How do you grip a small protein whose surface mixes carboxylates with exposed aliphatic side chains? Charged groups are costly to pull out of water, while hydrocarbon prefers to be covered, and a binder has to deal with both in a small area. The target here is an acyl carrier protein from Actinomycetota, and the binder is a nanobody.

Target sequence: MTTVAEPAQLHDLIADVLDLDPGTVTDADTPATLPAWTSLRHLQLVVTLEEVYAVSFAYEEVRDVPSIGFLRDLLRGKGAAV

Starting nanobody: QVQLVESGGGLVQAEGSLRLSCLVSGDVSGFRSEGWYRQAPGKQREFVARINWFGELRYADSVRGRFTISKDNSKKTLYLQMGSLQPEDTAVYYCRLRGGVIYWGQGTQVTVSS

Modelled complex:
Amino acid sequence: MTTVAEPAQLHDLIADVLDLDPGTVTDADTPATLPAWTSLRHLQLVVTLEEVYAVSFAYEEVRDVPSIGFLRDLLRGKGAAV
Amino acid sequence: QVQLVESGGGLVQAEGSLRLSCLVSGDVSGFRSEGWYRQAPGKQREFVARINWFGELRYADSVRGRFTISKDNSKKTLYLQMGSLQPEDTAVYYCRLRGGVIYWGQGTQVTVSS
């Protein structure tokens, strides 16, 4: 019996942290389009992304996040394979 | 290395119950979310239920009120209690563990006869 492994998708990780259904999040989503993206969830998301992708964020990098696409680009700039 | 072993599937009559188990072995450090997906013949794999890192539960609308997800961390086991089963619930059920990598079990067949 063989467990199958595959890379996690950024959108699904974010949906999980925001307590949303899988497949409901896109790069175009913002804190304004996702009411579940509260200040508390934002902190949880930042900590989760740092752990999962083994990166560190400076406060100014994540203080104001305009969209999920911005987060993807920020992660790519830090070497994450997203 | 991480392994997922599902058990508890089988043939059951409509309105019956089954309990699925998923034994997690290996070291899965860091963030994780644990859940169940299912795939019926000719259909895409679909979400059933999950427990996220923070302990929050989520269910697909089609199973809410009938299925219950739970886990026992001391036994490294994820459960899906399935009640009021209908023929439409017939599928291969997969255990899924997600962190930076997604792990899928091999699946366990659930068949609900009318």

Every structure and binding outcome below is a prediction, with no measurement behind it. Numbering runs sequentially along each chain and follows no antibody scheme.

In the starting model, CDR2 sits over target D16, V17 and the loop from D19 to D21. CDR3 reaches target D12, L13 and D16, then pairs its backbone with the target's N-terminal segment. Each mutant is compared with the baseline, meaning the best design so far.

Making R58S in CDR2 together with G100S in CDR3 is expected to reduce affinity. R58 forms a salt bridge with target D21, hydrogen bonds to the D19 backbone and lies along that loop, while G100 pairs with the backbone of target A8. The mutant has no reliable pose, and the blame cannot be divided between its replacements.

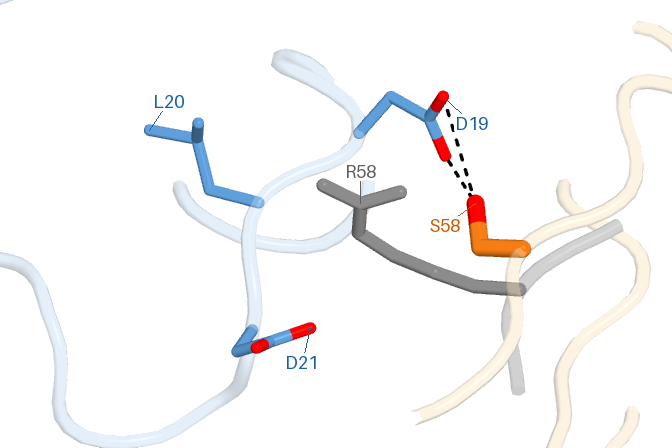
R58S beside target D19, L20 and D21, with the old side chain in gray, the new one in orange and target residues in blue. Throughout, dashed lines are the polar contacts of just the one model drawn; the text counts only contacts that most of the models share.

S33R, in CDR1, is expected to lower affinity. The serine hydrogen bonds to target D16. Arginine might seem a natural partner for that carboxylate, but the mutant cannot be placed with confidence, possibly because so long a side chain does not fit.

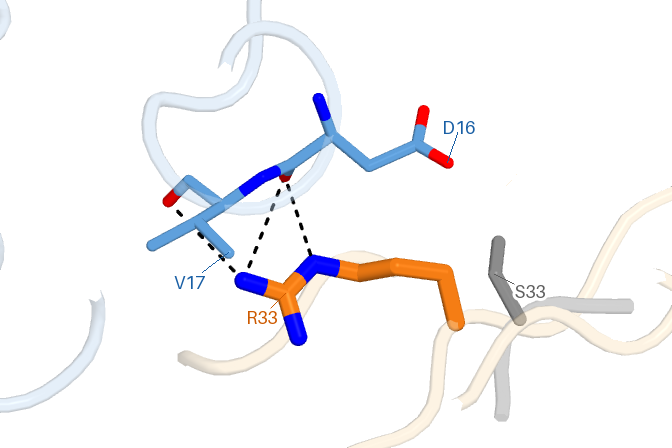
S33R shown with target D16 and V17.

With W53K, in CDR2, the expectation is enhanced affinity. The tryptophan has no consistent partner on the target, whereas lysine forms a salt bridge with target E51. Trading an idle aromatic ring for a complementary charge probably accounts for the gain, and K53 joins the baseline.

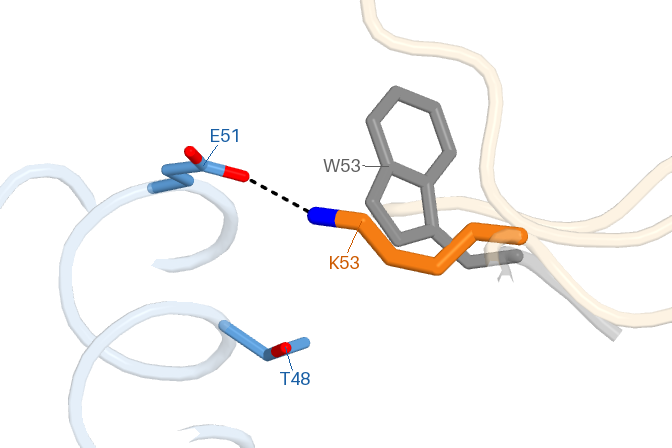
W53K shown with target T48 and E51.

S33G is expected to reduce affinity sharply. In this baseline S33 only grazes target D16, so the lost contact hardly explains the size of the drop. Glycine may loosen the end of CDR1, though there is no dependable pose in which to check.

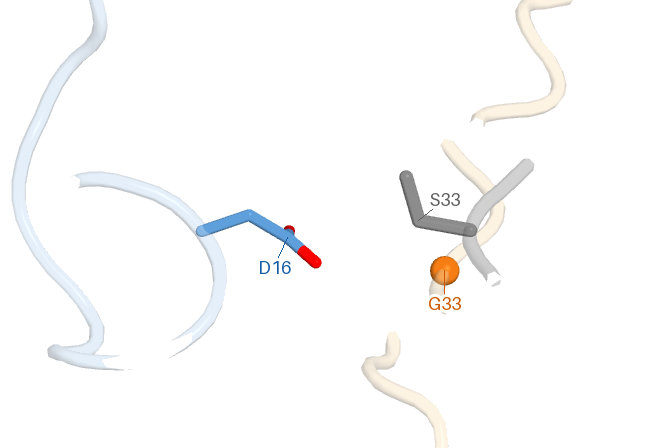
S33G next to target D16.

For N52F, in CDR2, a large reduction in affinity is expected. The asparagine hydrogen bonds to the backbone of target D16, which a phenyl ring cannot do. The mutant's placement is uncertain, but lost hydrogen bonding and extra bulk are both plausible causes.

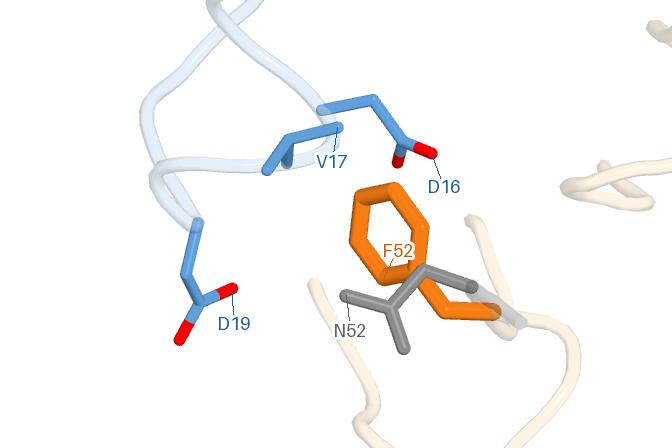
N52F laid onto the earlier design's pose, with target D16, V17 and D19.

R58L is expected to cut affinity severely. The baseline arginine now bridges to both target D19 and D21, besides bonding to the loop's backbone and resting against L20. Leucine offers hydrocarbon without charge or hydrogen bond donors, which is presumably why no convincing pose emerges.

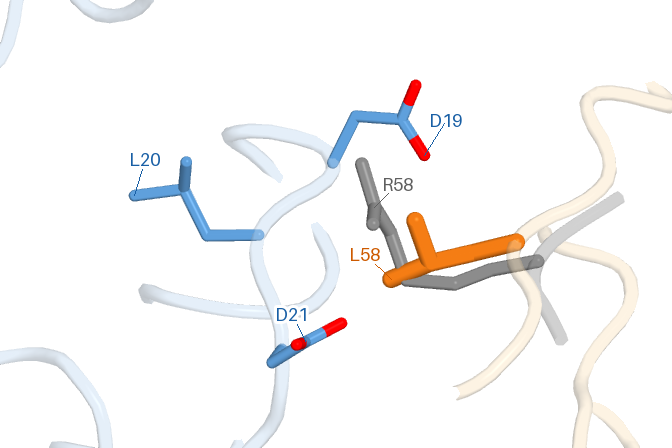
R58L beside target D19, L20 and D21.

R32V, in CDR1, is expected to enhance affinity greatly. The arginine's salt bridge to target E51 disappears, and valine settles against target L13. Binder S33 also gains packing against target D16, and binder R96 gains a salt bridge to it.

My reading is that K53 already serves E51, leaving position 32 more useful as a compact cover for the target's leucine. A salt bridge is not always the best use of a position. The baseline now carries V32 and K53.

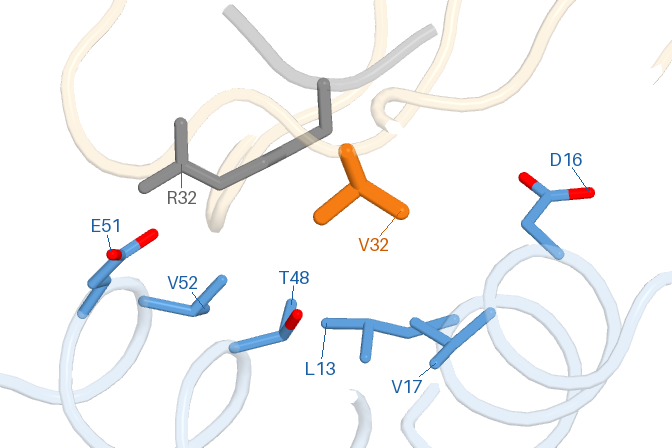
R32V among target L13, D16, V17, T48, E51 and V52.

G100N leaves expected affinity about where it is. Either residue merely brushes target A8 and V52. Binder R96 gains a salt bridge to target D12, while R98 loses packing on that aspartate and V101 leaves target A5. These shifts may cancel, and the baseline keeps G100.

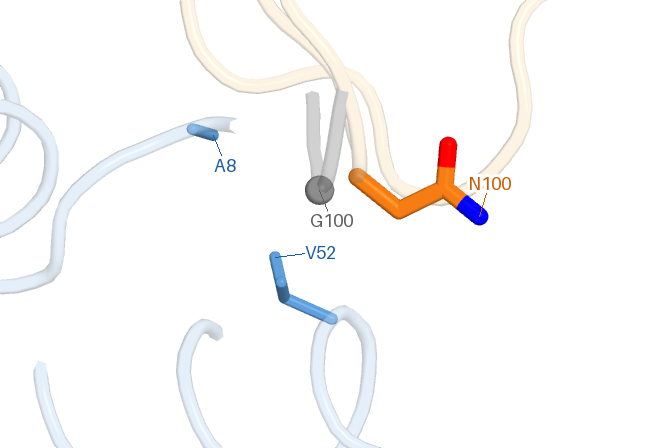
G100N near target A8 and V52.

With R58I, expected affinity falls steeply. Isoleucine still touches target D19, but the salt bridges, the backbone hydrogen bond and the packing on L20 and D21 are gone. Binder N52 also loses its hydrogen bond to target D16, and new contacts elsewhere evidently do not compensate. Together with the leucine result, this suggests that the acidic loop needs arginine's charge and reach.

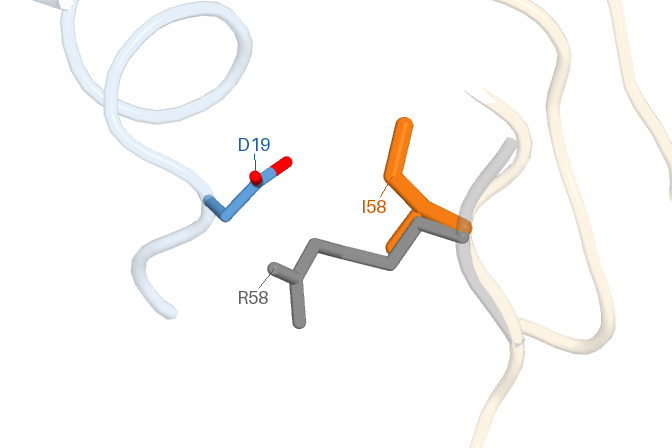
R58I at target D19, with the old binder laid onto the new pose.

Combining R50A in CDR2 with V101G in CDR3 is expected to reduce affinity greatly. R50 forms salt bridges with target D16 and D19, and V101 rests on target A5. Truncating both leaves no trustworthy pose. The lost charge is a tempting explanation, but neither replacement is tested alone.

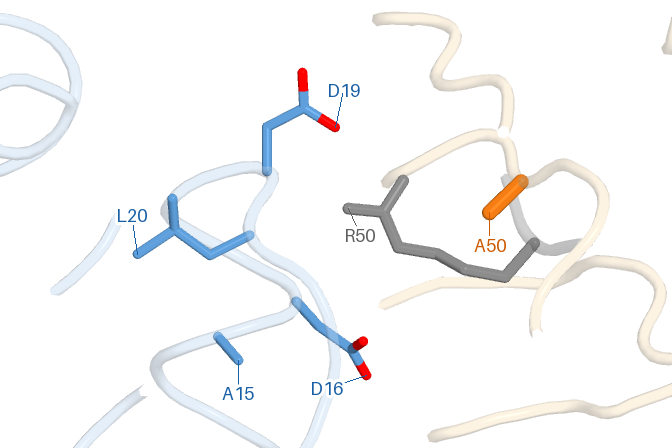
R50A with target A15, D16, D19 and L20.

Y59F in CDR2 plus Y103F in CDR3 is expected to make little difference to affinity. Position 59 gives up only a glancing contact with target D21, and F103 lies on target T3 and A5 just as tyrosine does. Both hydroxyls seem dispensable, and neither replacement is kept.

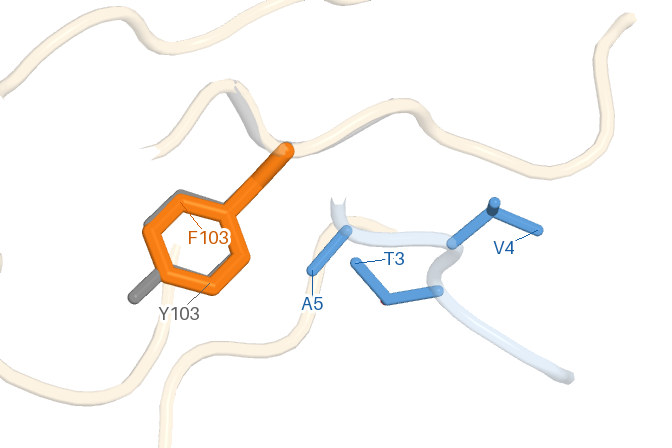
Y103F alongside target T3, V4 and A5.

K53Y brings a large expected reduction in affinity. Tyrosine leans on target Q44 but gives up the salt bridge to target E51, and among other rearrangements binder N52 loses its hydrogen bond. Both aromatics seen at position 53 fare worse than lysine, which points to the charge as the useful feature.

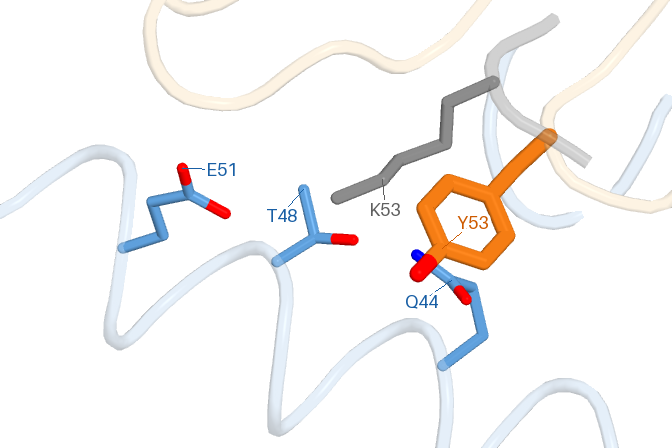
K53Y with target Q44, T48 and E51.

Y103D is expected to leave affinity essentially unchanged. Aspartate abandons the ring's contacts with target T3 and A5, and binder L4 and V101 lose their hold on the same segment. These contacts near the tip of the target's tail apparently contribute little. Y103 stays in the baseline.

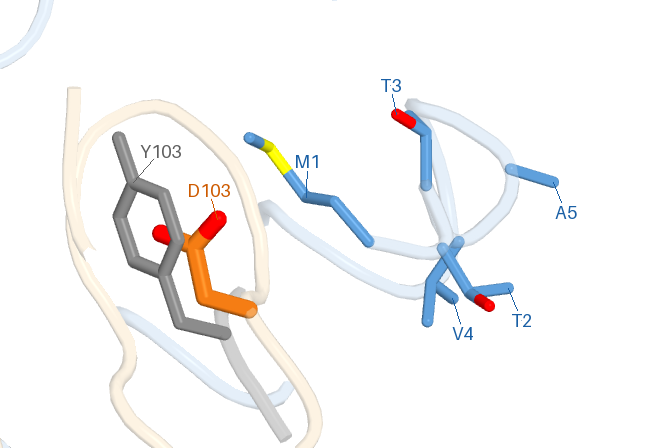
Y103D beside the target segment from M1 to A5.

Together, V32T and V101Y are expected to enhance affinity. Threonine is shaped much like valine and keeps the contact with target L13, while also packing against target D16 and hydrogen bonding to it. Y101 lies on target E6 and P7, where valine touches A5.

Elsewhere, binder F54 gains contact with target V17 and R98 with target D16, although the losses include R50's salt bridge to D16. This comparison alone cannot apportion the credit, and both replacements enter the baseline.

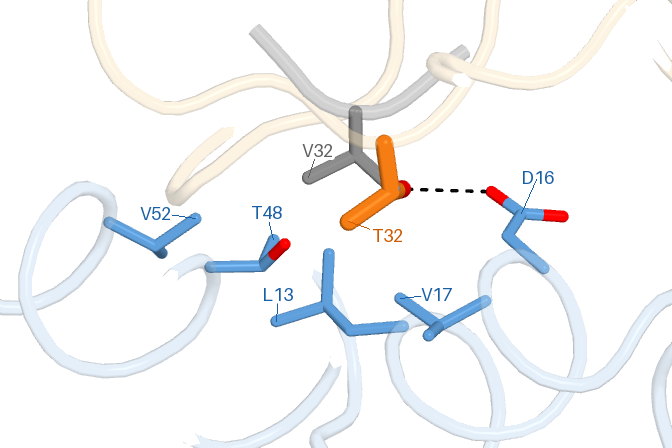
V32T among target L13, D16, V17, T48 and V52.

The reversion T32V, with Y101 retained, is expected to reduce affinity. Valine still covers target L13 but loses the packing and hydrogen bond to target D16, and the return of R50's bridge to that residue does not make up for it. This isolates a benefit of threonine in this background, most likely from its hydroxyl.

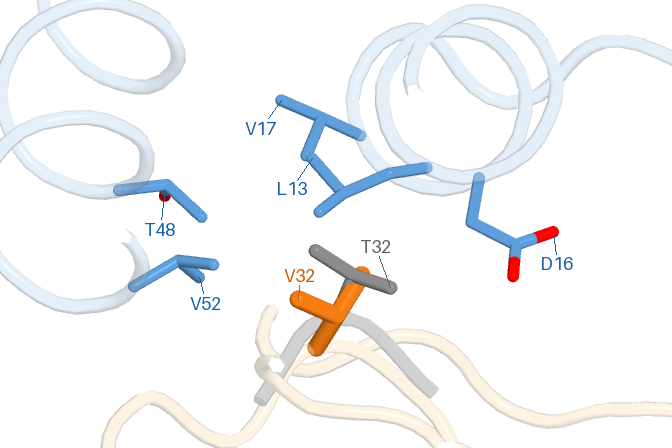
T32V among target L13, D16, V17, T48 and V52.

Pairing G30N in CDR1 with R98L in CDR3 lowers expected affinity. N30 packs against target E51, which glycine scarcely reaches. L98 preserves arginine's packing on target A8, D12 and L13, but loses both contact and salt bridge with D16. That loss could be responsible, although an unfavorable effect of N30 cannot be excluded.

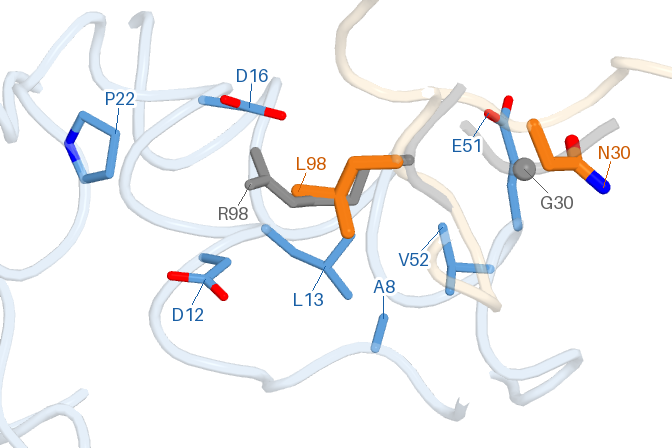
R98L and G30N with target A8, D12, L13, D16, P22, E51 and V52.

G99A with G100T, both in CDR3, is expected to reduce affinity substantially. T100 keeps the backbone pairing with target A8 and adds a hydrogen bond to the backbone of target V52, while A99 loses faint contacts with target L13 and V52. Meanwhile binder R98 comes off target A8 and L13, and T32 stops packing on target D16. The added side chains may distort a turn that depends on glycine. Since asparagine is tolerated at 100, I would suspect position 99 or threonine's branching.

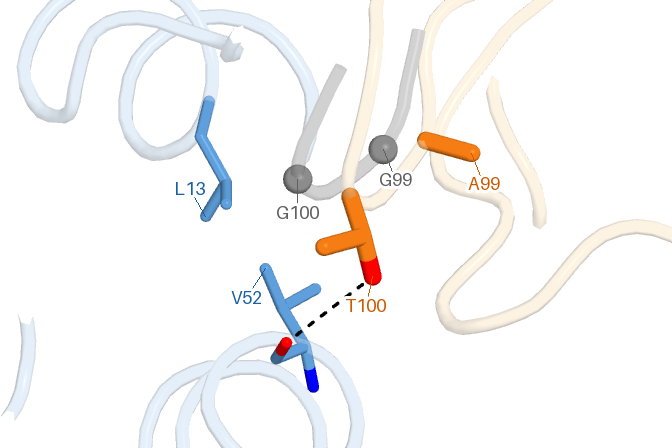
G100T and G99A near target L13 and V52.

For T32V combined with R98L, no appreciable change in affinity is expected. V32 touches only target L13, and L98 packs on target D12, L13 and D16. Both positions lose their polar bonds to D16, while binder R50 regains its bridge there. Each replacement appears above in a mutant with lower predicted affinity, so effects seem to depend on their neighbors, in a way the contacts do not clearly explain. The baseline keeps T32 and R98.

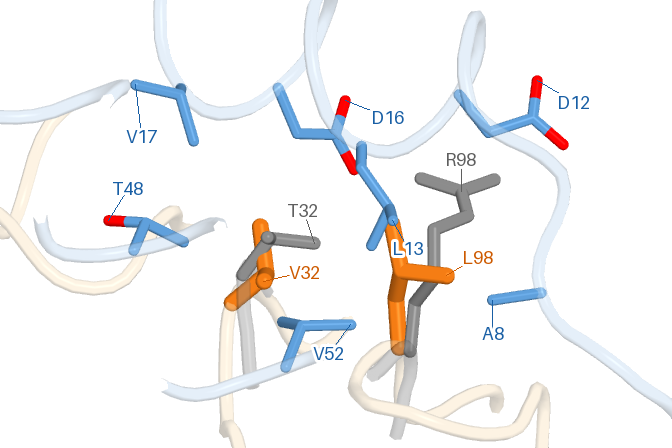
R98L and T32V with target A8, D12, L13, D16, V17, T48 and V52.

The best design overall carries R32T, W53K and V101Y relative to the start. Its interface is modelled with confidence, and its expected affinity is greatly enhanced over the starting nanobody's.

Final sequence: QVQLVESGGGLVQAEGSLRLSCLVSGDVSGFTSEGWYRQAPGKQREFVARINKFGELRYADSVRGRFTISKDNSKKTLYLQMGSLQPEDTAVYYCRLRGGYIYWGQGTQVTVSS

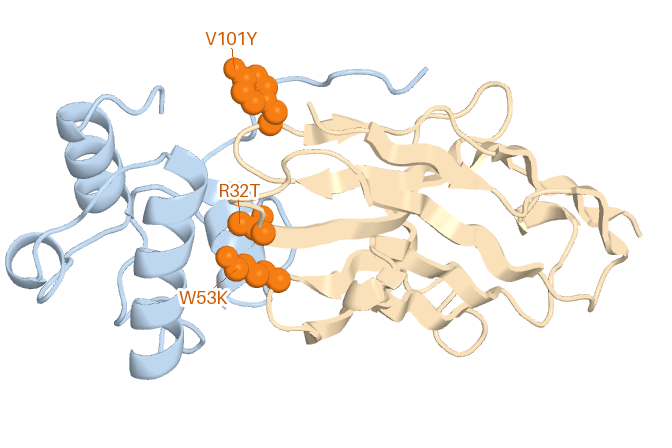
The whole final complex, with the target in pale blue, the binder in pale orange and side chains that differ from the start as orange spheres.

For this target, the predictions favor positive charge placed where it can reach a particular carboxylate. The clearest cases are binder R58 across target D19 and D21, and K53 at target E51. R50 at target D19 and R98 at target D16 fit the pattern, but they are changed only in double mutants, and leucine can stand in at 98 in one background.

Around target L13 and D16, the models prefer compact side chains that can hydrogen bond: threonine at binder position 32, serine at 33 and asparagine at 52. F54 covers target V17 and Q44, while the backbones of G100 and I102 pair with target A8 and E6. Y101 adds packing beside them, though its separate value is unproven, and position 103 is permissive.

The predictions argue against aliphatic residues at 58, aromatics at 52 or 53, arginine at 32 or 33, glycine at 33, and enlarging both glycines at 99 and 100 together. Even on this acidic surface, they favor a positive charge only where the position suits it.